# Side-chain changes in a minibinder against an outer membrane beta-barrel protein

The target was an outer membrane protein beta-barrel domain-containing protein from Cytophagales.

Target sequence: MKKILVLLTFVVGLTTTGYSQFIKQGTILGGGSFEFRSHKDGDSDIKRSGVSLMPWAGYLVIDNFVAGALLGVSTGTVKGPSTKFTDTQVMFGPVARYYMDNGLFGHGQFAFGSSKNKQESGGFSSETKSSVSELRLGVGYAARISDTVLFEPVAGFLSESNKDKTSNVKNTESGFFLMAGFTIFFHSTN

Starting binder sequence: MSEEERERLIAEFSAEGTRAIRIGFEMLRAKQAGELTDEKKASYERQIVASRFRLMEIQARLMQ

Predicted complex (target, then binder):
Amino acid sequence: MKKILVLLTFVVGLTTTGYSQFIKQGTILGGGSFEFRSHKDGDSDIKRSGVSLMPWAGYLVIDNFVAGALLGVSTGTVKGPSTKFTDTQVMFGPVARYYMDNGLFGHGQFAFGSSKNKQESGGFSSETKSSVSELRLGVGYAARISDTVLFEPVAGFLSESNKDKTSNVKNTESGFFLMAGFTIFFHSTN
Amino acid sequence: MSEEERERLIAEFSAEGTRAIRIGFEMLRAKQAGELTDEKKASYERQIVASRFRLMEIQARLMQ
């Protein structure tokens, strides 16, 4: 509930700024999105934390429509009283965006790659590898803060699937994401 | 790497990301208020670029 309220306030605040964003066909974009979270469950003493960095590059195939690619690197930890799980993921894949005149944009990305997962408990540790795929769909706002730079918060939903390479067990998780980034214009044919 | 170093790097990434977000909103607010001079704009842009580099550096260390 608190994250949803913050998101709604943030989106409403952005849409009331009155900025108009207009990106011409032929522009090359370079950007990077990042995400971080930390949460502790007071009842169970379980702590979850993680960070992601997603550099990407794209091209406006027509006015306001971007097609591109991303590279995603993520690290996460779930720590309990006697057990610790860590994961490191590297993924890549396509990204697409459509920017509207008022600065809002739709954002879609799909990435796949691999994950290394480590479990530590009672002086023992084990390590597994997984195939991973992730879909993110969301809405963002492109605030033009200079001639060449956009500030772009993005929020939405993700679905992530992991398949353990040894057991072939597949798990799918879904949830809400909030990420932020900066995008730089490199070239325009207009 | 040690657990302590990993936790420190994650906290460092989170602090840097929060700072970058704050800079973005500060620039937007200043622009809306007509207070974003050319000098302020250049200063903020340098901070944003530096922040992106630091985030990349922290993540690279986490991948080791």

All structures and effects on binding described here were computed, and none was measured in the laboratory.

## S14P and M63R

The first mutant combined S14P in binder helix 1 with M63R in helix 2. S14 had rested against target F36, and M63 against target V73, T88 and V90. Predicted binding was weaker than for the starting design, which remained the current lead. The mutant could not be placed reliably. Proline may have distorted the helix, or arginine may have suited the largely nonpolar patch poorly.

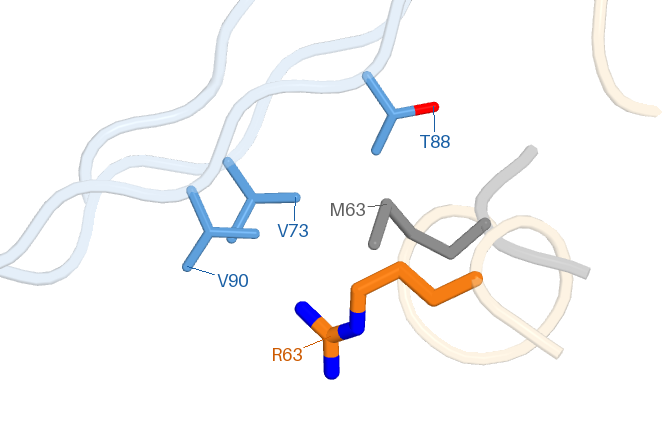
M63R beside target V73, T88 and V90, with the old side chain gray, the new one orange and target residues blue. Throughout, dashed lines are the polar contacts of just the one model drawn; the text counts only contacts that most of the models share.

## L62M

L62M replaced a leucine near the end of helix 2 that contacted target T75. The mutant ranked worse, and its position on the target was uncertain. Flexible methionine may have fitted less well than branched leucine, but no contacts were available to confirm this.

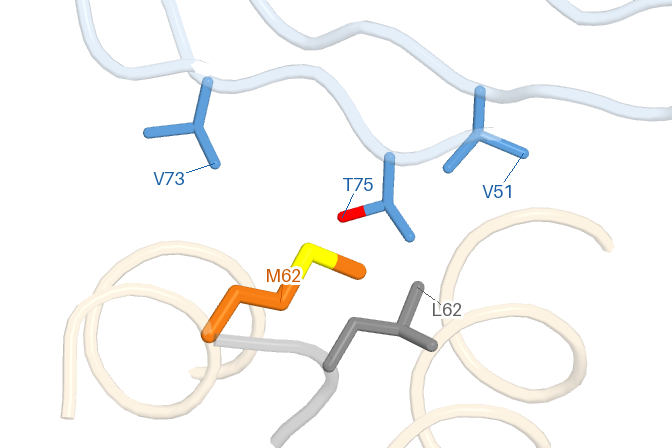
L62M with target V51, V73 and T75.

## R52F

In helix 2, R52F replaced an arginine that only grazed target G31, G32, F182 and I184. Predicted affinity rose sharply, and the mutant became the current lead. The phenylalanine lay against target G32, L53 and P55, while binder R6 lost its contact with target T86. Because glycine has no side chain, G32 probably left a hollow that suited a flat, nonpolar ring better than a charged group.

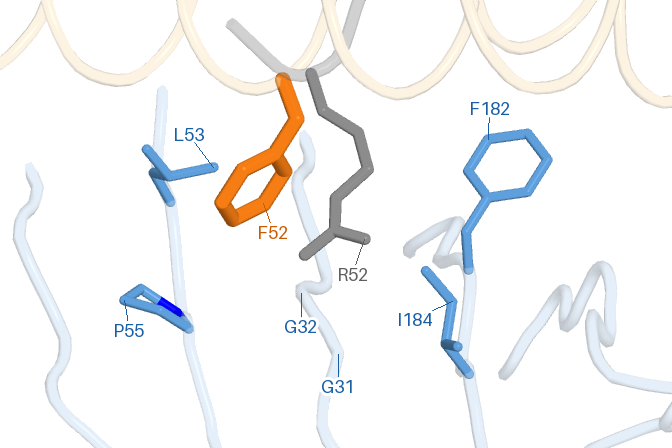
R52F among target G31, G32, L53, P55, F182 and I184.

## K31F and Q59A

K31F altered a helix 1 lysine that touched target I145 and hydrogen-bonded to the backbone of target R144. Q59A shortened a helix 2 glutamine that lay against target V73 and bonded to its backbone. The modelled interaction became much weaker, and no dependable complex emerged. Neither new side chain could make those hydrogen bonds, although the cost of each change could not be separated.

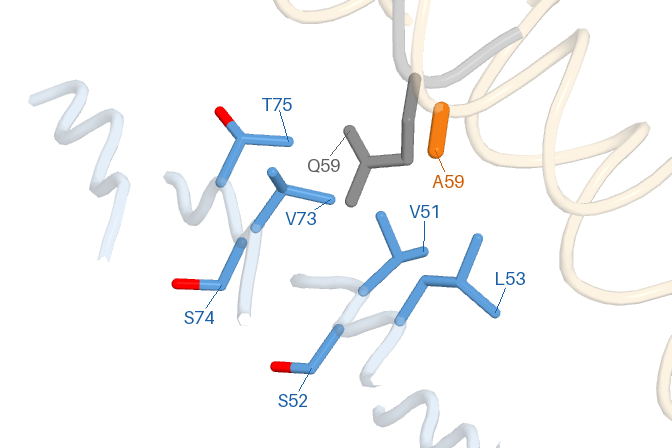
Q59A near target V51, L53, V73 and T75.

## F52I

F52I exchanged the ring covering target G32, L53 and P55 for a branched aliphatic side chain. Predicted binding was reduced, so F52 stayed. Isoleucine met target F34 instead, and binder R6 regained target T86. Hydrophobicity alone seemed insufficient here, with the reach and flatness of the ring probably mattering too.

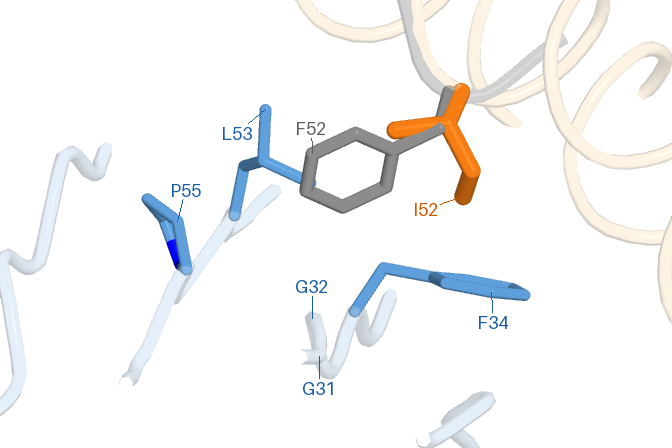
F52I with target G32, F34, L53 and P55.

## S14V and Q59A

S14V changed the serine beside target F36, while Q59A again removed the glutamine bonded to the backbone of target V73. This pair ranked far worse than the current lead. Valine kept the F36 contact, but alanine lost the hydrogen bond and scarcely reached V73. Binder I21 also parted from target F36, while binder R6 gained packing and a hydrogen bond with target T75. Losing Q59 was a plausible cause, though that change was never tested alone.

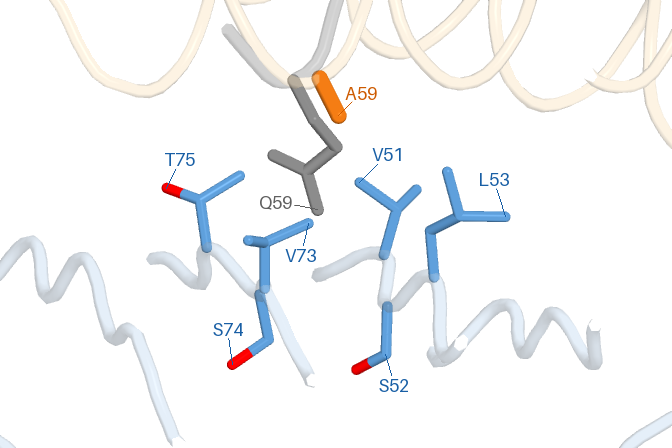
Q59A alongside target V73, S74 and T75.

## T18A and M63S

T18A trimmed a helix 1 threonine in marginal contact with target F36, and M63S shortened the methionine lying across target V73, T88 and V90. Predicted affinity fell steeply. No trustworthy arrangement was obtained, but serine was probably too short to cover that patch, and a contribution from T18A could not be excluded.

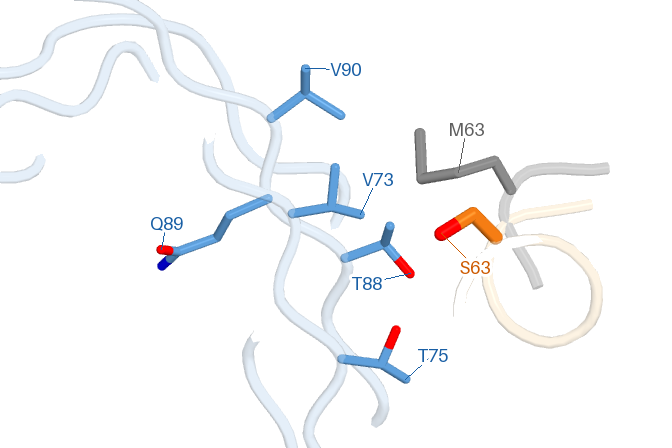
M63S near target V73, T88 and V90.

## E3K and E45T

E3K reversed the charge of a helix 1 glutamate that formed a salt bridge with target K84. E45T shortened a helix 2 glutamate that hydrogen-bonded to target S146 and touched target V149. Together they weakened the modelled interaction. The new lysine sat near the positively charged target K79, and the threonine lost the hydrogen bond and only brushed V149. Charge repulsion and the lost polar contacts could each have contributed.

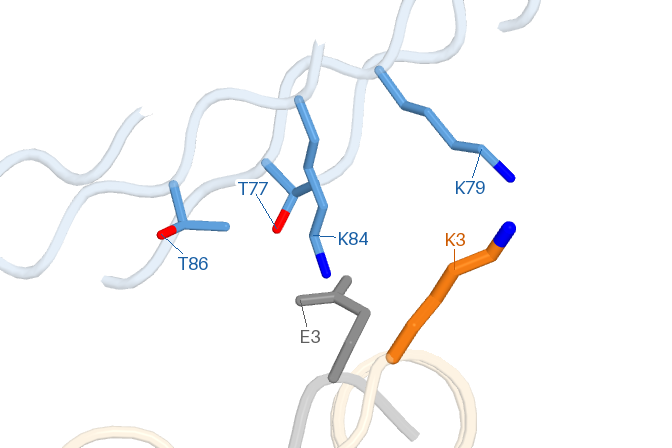
E3K with target T77, K79, K84 and T86.

## S14D and I48V

S14D introduced a charge where serine met target F36, and I48V shortened a helix 2 isoleucine resting on target F182. Predicted binding was greatly reduced, and the binder's placement was left unresolved. A carboxylate may have been costly beside the aromatic ring, and valine offered less surface for packing.

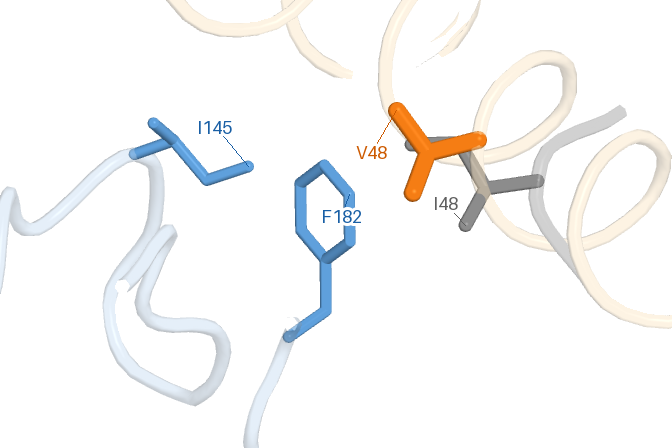
I48V beside target I145 and F182.

## I48V

I48V was then made alone, removing a methylene group from the side chain against target F182. The mutant ranked worse. Valine still reached F182, and binder F25 gained a contact with target F10, so the contacts did not explain the decline, though looser packing was possible. The larger loss in the preceding pair suggested that S14D had carried its own cost.

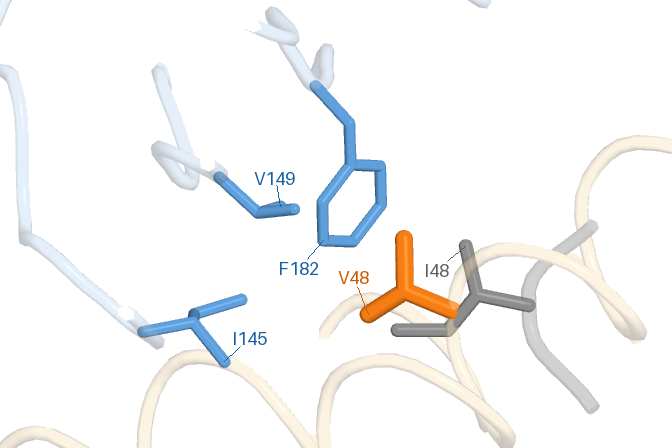
I48V with target I145, V149 and F182.

## F13R and L28V

Both F13R and L28V lay in helix 1. F13 had nestled among target F34, F36, V51 and L53, and L28 had touched target A143. Predicted binding was far weaker, with no reliable model of the complex. Arginine probably fitted the hydrophobic cluster badly, while valine, shorter than leucine and less favorable in helices, may have added to the loss.

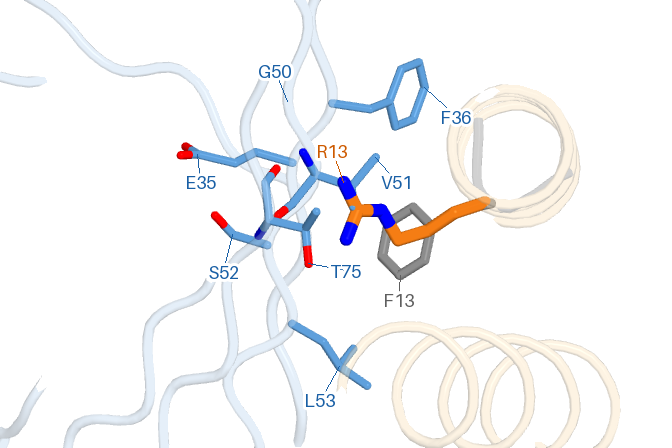
F13R, laid onto the earlier design's pose, near target F36, V51 and L53.

## K41Y and F52N

In helix 2, K41Y replaced a lysine touching target S146, and F52N replaced the ring over target G32, L53 and P55. A large fall in predicted affinity followed, leaving the R52F mutant as the current lead. The new contacts could not be established. A small polar amide was probably a poor substitute for the ring, consistent with F52I, but the effect of K41Y was not isolated.

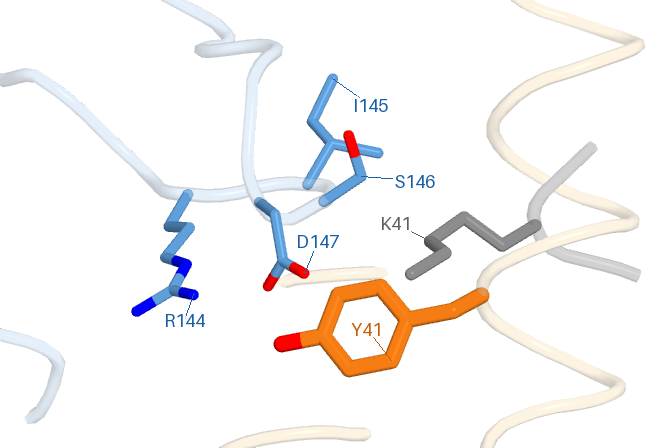
K41Y near target R144, I145, S146 and D147.

## I10L and M63Q

I10L altered a helix 1 residue that hardly reached target S49, V51 and T77, and M63Q replaced the methionine on target V73, T88 and V90. The modelled interaction became much stronger, and both changes joined R52F in the current lead. Leucine settled against target V51. Glutamine kept the V73 and T88 contacts and hydrogen-bonded to the backbone of target S74. Binder Q59 gained a bond to the backbone of target V51 and contact with S74, and binder R6 returned to target T86. Closer packing and the added hydrogen bonds may both have helped, so neither change could take sole credit.

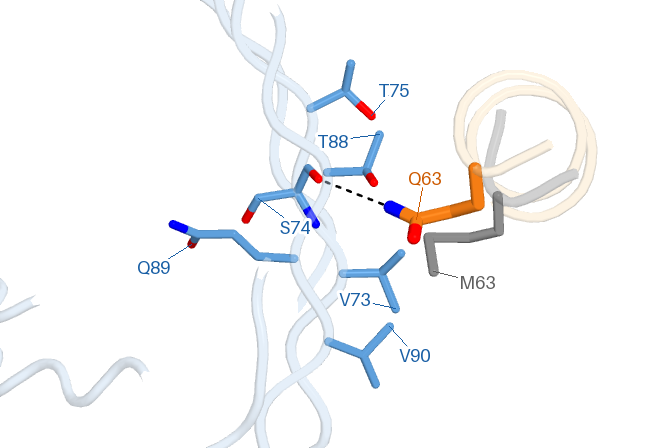
M63Q among target V73, S74, T88 and V90.

## A20D

A20D put a carboxylate on helix 1 where alanine touched target F34. Predicted binding was essentially unchanged, and the change was not kept. Aspartate contacted target F34 and F182, while binder I21 lost target A180. The gain and loss may have offset each other.

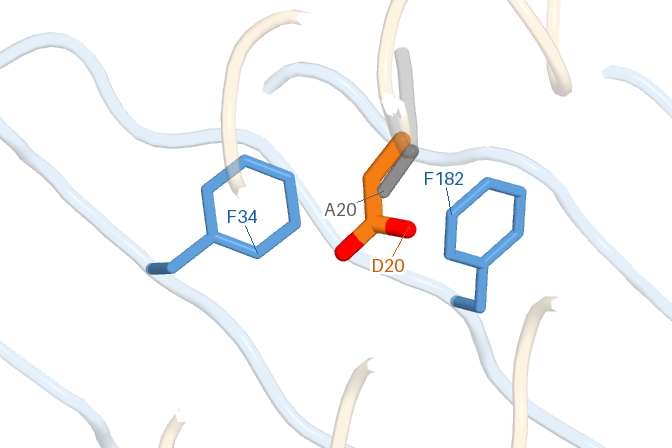
A20D beside target F34 and F182.

## T18L and K31Y

T18L enlarged the threonine at the fringe of target F36. K31Y replaced the lysine that touched target I145 and bonded to the backbone of target R144. Predicted binding was improved, and both changes were carried forward. Leucine now leaned on F36. Tyrosine gave up the hydrogen bond but lay along the target loop at R144, I145 and S146, and binder L36 also reached S146. Broader packing at either site probably outweighed the lost bond. This tolerance of a ring at position 31 hinted that Q59A had been the costlier change in its earlier pairing with K31F.

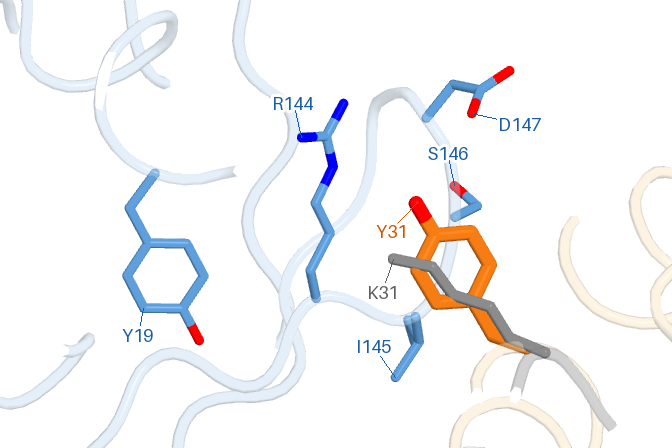
K31Y with target R144, I145, S146 and D147.

## Q63A

Q63A truncated a glutamine that, in the current lead, contacted target V73 and T88 and hydrogen-bonded to the backbones of target S74 and Q89. Predicted affinity fell, and Q63 was retained. Alanine only skimmed target T88 and K116, suggesting that this position benefited from glutamine's length, its amide or both.

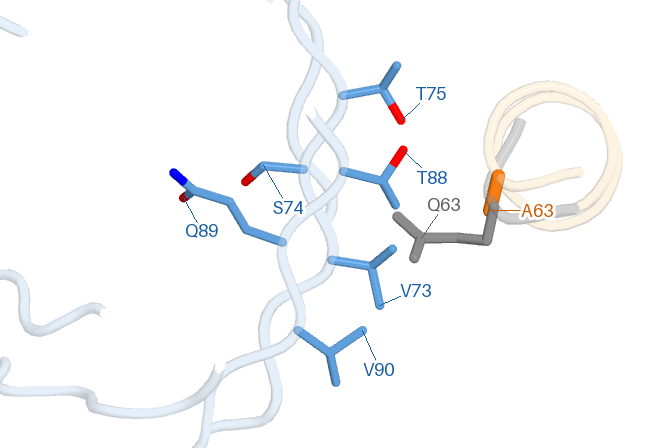
Q63A near target V73, S74, T88 and Q89.

## The design with I10L, T18L, K31Y, R52F and M63Q

The best design overall carried these five changes. It ranked far better than the start, and its interface was predicted with confidence.

Final binder sequence: MSEEERERLLAEFSAEGLRAIRIGFEMLRAYQAGELTDEKKASYERQIVASFFRLMEIQARLQQ

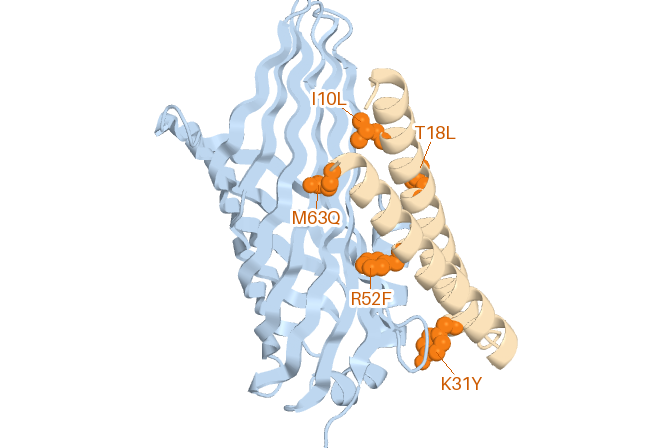
The whole final complex, with the target pale blue, the binder pale orange and side chains that differ from the start as orange spheres.

The predictions favored a binder that covered the target's strands with nonpolar side chains. The clearest preference was for an aromatic ring at binder position 52, over target G32, L53 and P55. Isoleucine was preferred to valine at 48, and leucine to methionine at 62. Binder F13 occupied the cluster of target F34, F36, V51 and L53, flanked by binder L10, L18 and I21, while binder Y31 covered the target loop. Support for positions 10, 13, 18 and 31 came only from paired changes, and I21 was never varied.

The favored polar residues were long enough to reach their partners: glutamines at binder positions 59 and 63 for the target backbone, and glutamates at 3 and 45 for the target's lysines and S146, respectively. The predictions argued against losing the ring at 52 or shortening 48 or 63. Less directly, they disfavored alanine at 59, positive charge at 3 or 13, and proline, valine or aspartate in place of binder S14.